A phenylalanine set in a loop, just ahead of a glutamine and a proline, was a landmark of the binding site on the target, a lipocalin/cytosolic fatty-acid binding domain-containing protein from the grasses (Poaceae). All structures and changes in binding described here were predicted, and none was measured.

Target sequence: MAMRVVRDLDLERYAGRWYEIACFPSTFQPKTGTNTRATYTLNPDGTVKVLNETWTDGRRGHIEGTAWRADPASDEAKLKVRFYVPPFLPIIPVTGDYWVLHIDGDYQYALVGQPSRKYLWILCRQPHMDEAVYNELVERAKEEGYDVSKLRKTAHPDPPPESEESPRDGGMWWIKSIFGK

Starting minibinder, 69 residues: MDYREMAEEIVERVEEEEGVKFTEKQIEDLEEYVKILAQYVFSMIGVDDEDLLYDVAYKAFKYVVEQNQ

Computed backbone of the complex, before any changes:
Amino acid sequence: MAMRVVRDLDLERYAGRWYEIACFPSTFQPKTGTNTRATYTLNPDGTVKVLNETWTDGRRGHIEGTAWRADPASDEAKLKVRFYVPPFLPIIPVTGDYWVLHIDGDYQYALVGQPSRKYLWILCRQPHMDEAVYNELVERAKEEGYDVSKLRKTAHPDPPPESEESPRDGGMWWIKSIFGK
Amino acid sequence: MDYREMAEEIVERVEEEEGVKFTEKQIEDLEEYVKILAQYVFSMIGVDDEDLLYDVAYKAFKYVVEQNQ
């Protein structure tokens, strides 16, 4: 069954910060993760810089990637997103699909999925969302064939927990360990 | 997910490939790195693929080992 996506998505309006209200968590996602957010910056060449951030146990994690329209000739909001991993040795590309399934006229909340329906995100410009809006987005996801029982809401304490950049962020700490000192 | 088991498998593989031995401390450090890679990197890119996690962790570890030789 073909999944419906937004047409004529305005990437200039879509840019900026989006807070994750809920998602299908991966099996890797720590249950104590908070304040998950994405920041999208439209580049002059039409690609999008992606910065994803989350806070776990007093540590800020982040990763940068690049997004682009899968088919530049299409009016469908179907993007590819690529990250190179690990951050300190960025040799392995990981590419995923980023399909905007719904966005309101004021670009304040969005429903994002992918063709496999394996992942789903509910995003908002604010770290909170009116319950009626949330329920509407959940129903839209259900109509598109997603198993919405997998959704988990993301906590957004205000302010985010005080944190240091994780000394393990970027991966350099264990290089020191292996070199003995 | 058993991060210790993954780290042990990676270390055994590299020990055989490089003809070296690693200490318990080094295995513990790799285990912690695999956990960080999963929880702070793979989770943020929406990837739930243990084989890919193993591959990335293995390549990173082997690279570091080769640079230290």

That phenylalanine, target F28, lay against binder A38, F42, E50 and L53. Helix 2 of the binder ran from the target's helical W173 and W174, past the loop spanning V85 to I92, to the strands carrying N52, I63 and F83. Helix 3 met the same loop and the target helix as far as F179. Each design carried one mutation and was compared with the reference, meaning the best design up to that point.

The first design carried Y3W in helix 1, and predicted binding was essentially unchanged. The tyrosine had only grazed target F28, whereas the larger tryptophan rested against it. Extra aromatic contact may have added little because other binder residues already surrounded F28. The starting design remained the reference.

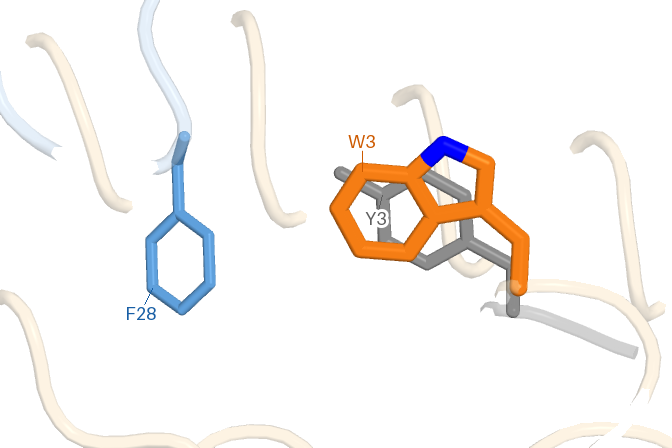
Binder Y3W beside target F28, with the old side chain in gray, the new one in orange and the target in blue. The close-ups each come from a single predicted structure, whose polar contacts are dashed; the description keeps to bonds found in a majority of the models.

E32D, in helix 2, was predicted to be tolerated but was not retained. The glutamate had lain against target W173, while the shorter aspartate formed a salt bridge with target R59 instead. Binder I36 also lost contact with W173, so the new charge pair may have offset the lost packing.

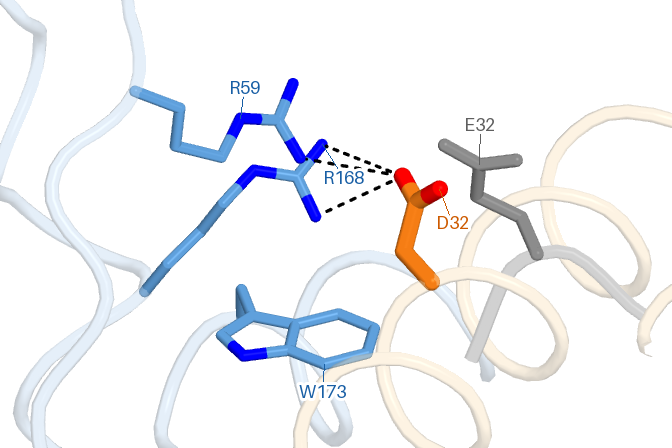
Binder E32D with target R59, R168 and W173.

The design with I36V in helix 2 came out level with the reference in the prediction. Isoleucine had reached target R168 and W173, but valine, one carbon smaller, held no steady contact. Binder V41 meanwhile gained contact with target I63. The contacts at position 36 appeared dispensable, although the reference kept its isoleucine.

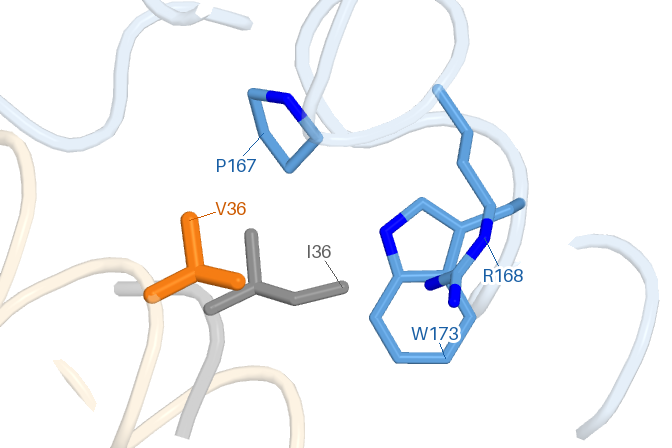
Binder I36V with target P167, R168 and W173.

D48S, in the loop between helices 2 and 3, made no appreciable difference to predicted binding and was set aside. Aspartate had touched target S26, T27 and Y119, with hydrogen bonds to the side chain and backbone of T27 and from its own backbone to Y119. Serine touched target S26 and F28 without those bonds, suggesting that this polar network contributed little net benefit.

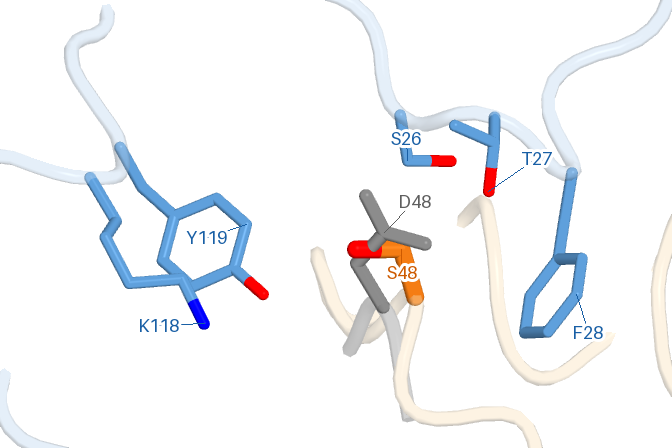
Binder D48S with target S26, T27, F28, K118 and Y119.

With E50Y in helix 3, the modelled interface neither improved nor deteriorated. Glutamate and tyrosine both leaned on target F28, and the ring found no additional partner. An aromatic side chain evidently offered no advantage here, and E50 stayed.

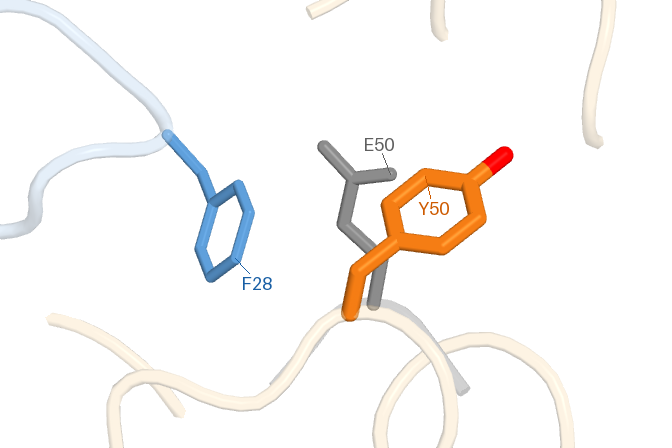
Binder E50Y with target F28.

Q39E, in helix 2, was predicted to be neutral and was not carried forward. Glutamine had brushed target F28 and P30, and the similarly sized glutamate settled against P30. The added negative charge formed no salt bridge, which may explain the lack of effect.

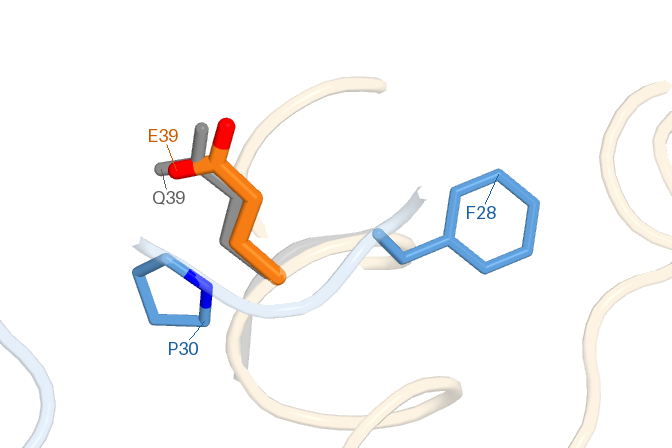
Binder Q39E with target F28 and P30.

Y40D, also in helix 2, left predicted binding about the same. Tyrosine had lain across target T56 and G61 and hydrogen-bonded to the T56 backbone, whereas aspartate scarcely reached T56. A new contact between binder A60 and target F88 may have compensated. The reference did not change.

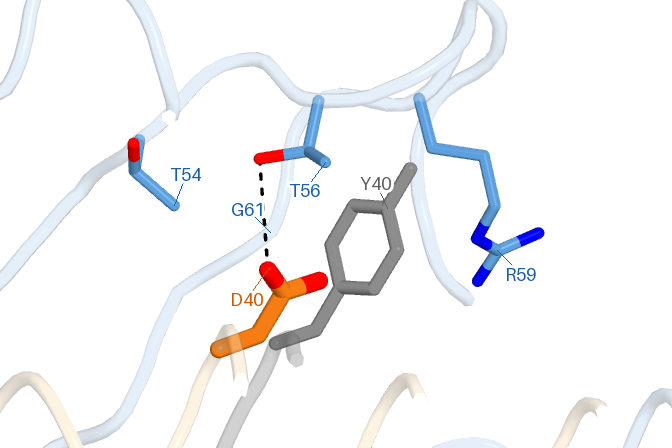
Binder Y40D with target T54, T56, R59 and G61.

The S43M design, altered late in helix 2, tied with the reference in the prediction and did not replace it. Serine had been at the limit of contact with target S26 and P30, while the longer methionine reached target K31. Binder Y3 gained a hydrogen bond to the target F28 backbone and binder Y63 met target I91, but binder E50 left F28. These shifts apparently balanced out.

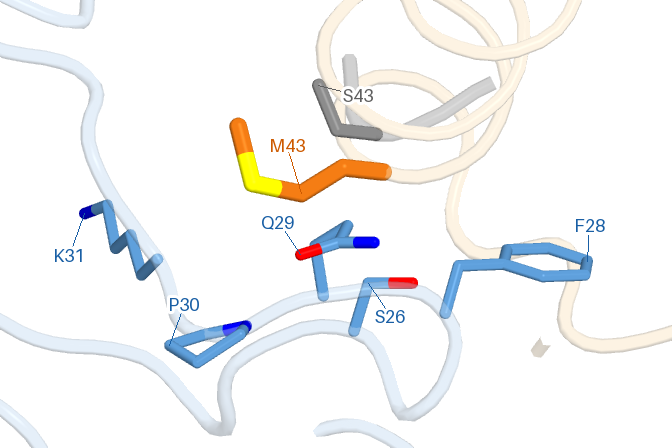
Binder S43M with target S26, F28, Q29, P30 and K31.

D48M was predicted to be tolerated, without a gain, and was not kept. Methionine preserved the backbone hydrogen bond to target Y119 and exchanged the bonds to target T27 for nonpolar contact with F28. Binder V41 lost target V85, and binder M44 lost target E53. Together with D48S, this suggested that the loop position accepted quite different side chains.

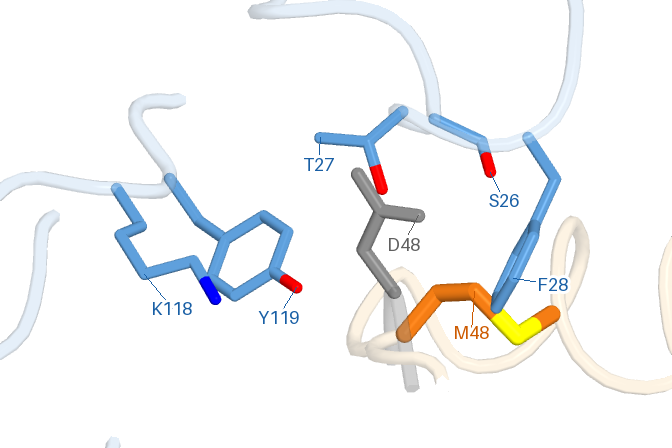
Binder D48M with target S26, T27, F28, K118 and Y119.

After Y40Q, predicted binding was neither stronger nor weaker. Glutamine kept the tyrosine's contacts with target T56 and G61 and hydrogen-bonded to T56 and the backbone of target R59. Gains elsewhere, including a salt bridge from binder E32 to target R59, came with losses such as binder V41 against target V85. The starting design was still the reference.

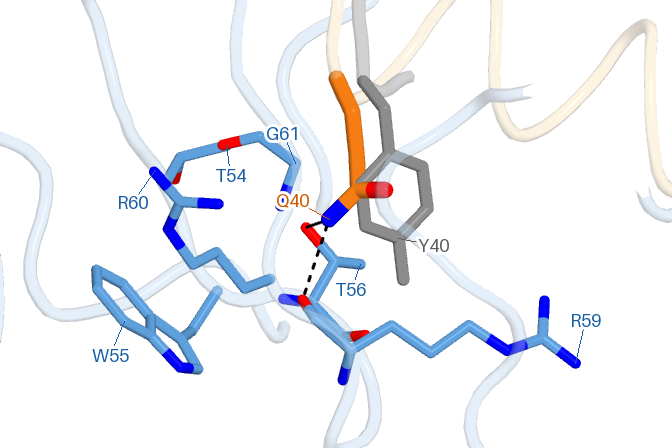
Binder Y40Q with target T54, W55, T56, R59, R60 and G61.

V41Y, in helix 2, made predicted binding far stronger, and this design became the reference. Tyrosine lay against target V85 and P87, just as valine had, so the identity of its partners did not explain the gain. Its broad ring plausibly covered this hydrophobic loop more fully, since aromatic faces pair well with proline. Binder F42 also gained target V85, binder Y63 gained target I91, and binder Y40 left target T56 and hydrogen-bonded to the target H62 backbone. Binder M44 lost its packing against target N52 and E53.

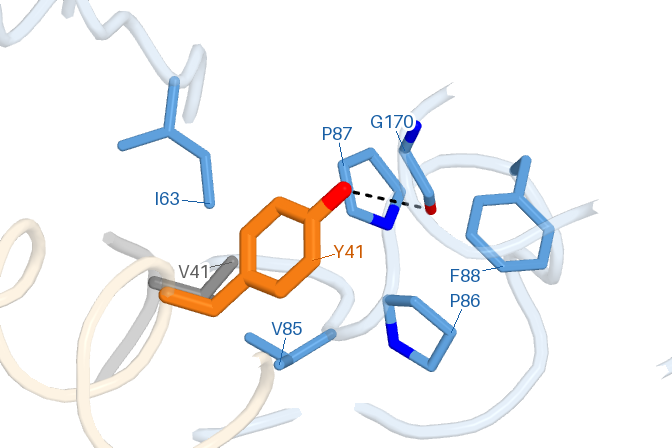
Binder V41Y with target I63, V85, P86, P87, F88 and G170.

K59G, in helix 3, was predicted to impair binding and was discarded. Lysine had rested on target I92, which glycine hardly reached. Binder F42 and L52 gained contact with target V94, while binder Q39 lost target P30. Removal of the lysine's nonpolar stem and glycine's low helix propensity were both plausible causes.

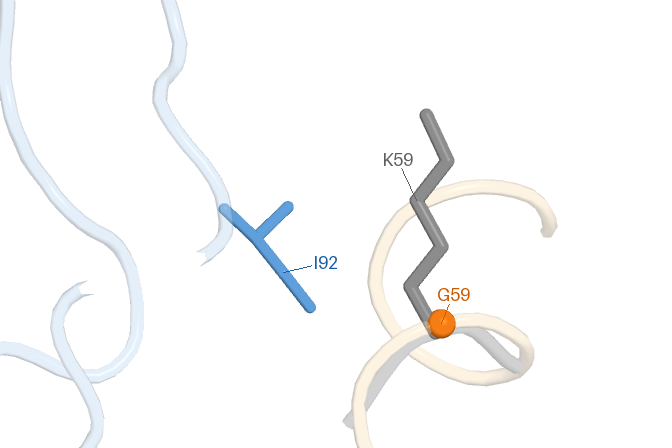
Binder K59G with target I92.

Y40D, now made in the presence of Y41, came out behind in the prediction and was dropped. In this reference, binder Y40 touched target G61 and hydrogen-bonded to the H62 backbone. Aspartate gave up both for a salt bridge with target R168, and binder V65 lost target F179. The same mutation had been neutral earlier, which suggested that Y40 mattered more in the arrangement it adopted beside Y41.

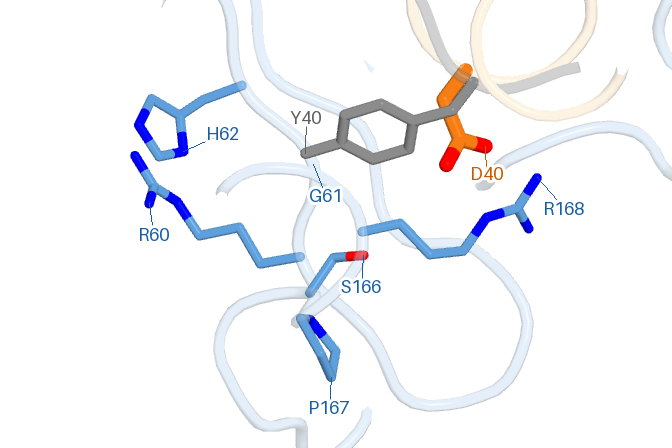
Binder Y40D with target R60, G61, H62, S166, P167 and R168.

With Y33F in helix 2, the modelled interface improved, and the mutation joined V41Y in the reference. Tyrosine had contacted target P86, F88 and W174. Phenylalanine kept P86 and W174, and binder D48 gained contact with target K118. Because the ring acquired no new partner, one possible explanation was that this nonpolar setting suited it better without a hydroxyl, which is costly to bury when unpaired.

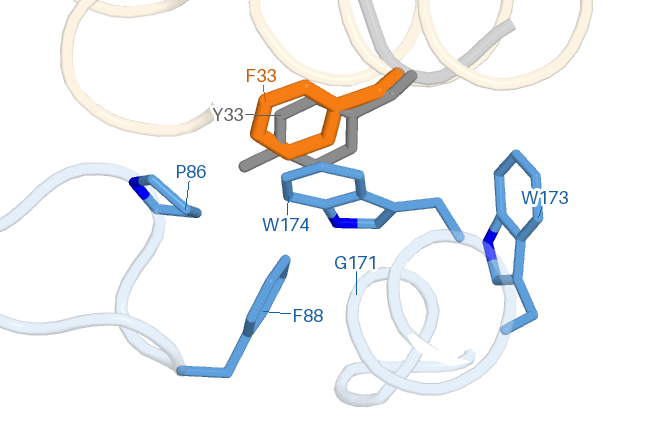
Binder Y33F with target P86, F88, G171, W173 and W174.

K59Y gave weaker predicted binding, so the lysine was retained. Tyrosine lay against target I92 as lysine had, although binder D48 lost its contact with target K118. The local contacts did not account for the result. With both glycine and tyrosine predicted to be damaging, the flexibility, charge or helix propensity of lysine may have mattered beyond simply reaching I92.

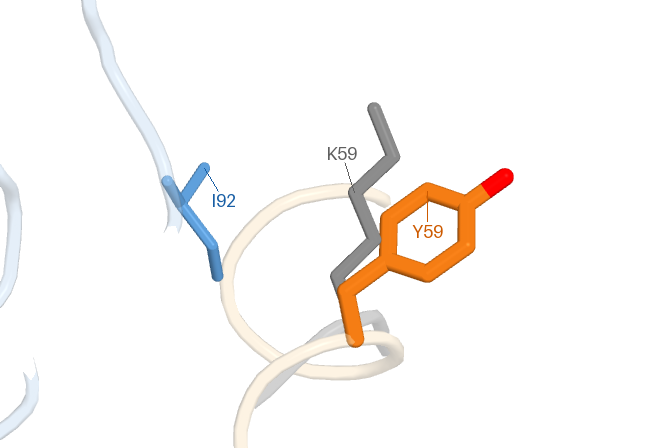
Binder K59Y with target I92.

S43N had no clear effect on predicted binding and was not adopted. Serine had made only glancing contact with target S26 and Q29, while asparagine sat against Q29. Binder D48 gained target S26 and lost target K118. As with methionine, a longer side chain here found a partner without evident benefit.

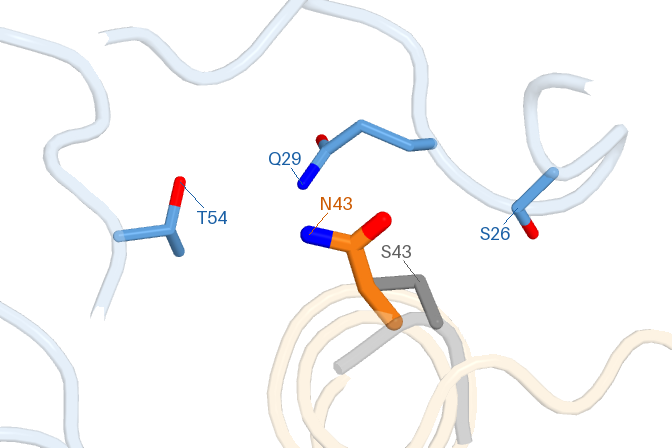
Binder S43N with target S26, Q29 and T54.

The best design overall combined V41Y and Y33F. It came out far ahead of the starting design in the prediction, and its interface was modelled with confidence.

Final sequence: MDYREMAEEIVERVEEEEGVKFTEKQIEDLEEFVKILAQYYFSMIGVDDEDLLYDVAYKAFKYVVEQNQ

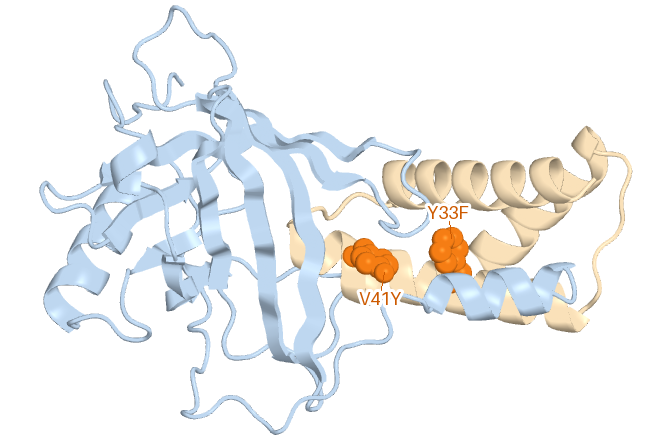
The final complex, with the target in pale blue, the binder in pale orange and the mutated binder side chains F33 and Y41 as orange spheres.

The predictions favored a binder that presented aromatic side chains from helix 2 to the target's proline-rich loop. At position 41, tyrosine was much preferred to valine, and in the final model it touched target I63 and V85 through F88. At position 33, phenylalanine was preferred to tyrosine against target P86 and W174. Alongside Y41, the predictions also favored keeping tyrosine at position 40, against target G61 and H62, and lysine at position 59, against target I92.

Much of the remaining modelled interface was nonpolar: binder A38, F42 and L53 on target F28, binder M44 and I45 on the strands around target I63, and binder F61, V64 and V65 on the target helix. These positions were not varied, so their preferences remained untested. The changes to avoid, according to the predictions, were glycine or tyrosine at position 59 and aspartate at position 40 once Y41 was present. Larger rings beside target F28 and the substitutions tried at positions 32, 36, 39, 43 and 48 were tolerated but brought no predicted gain.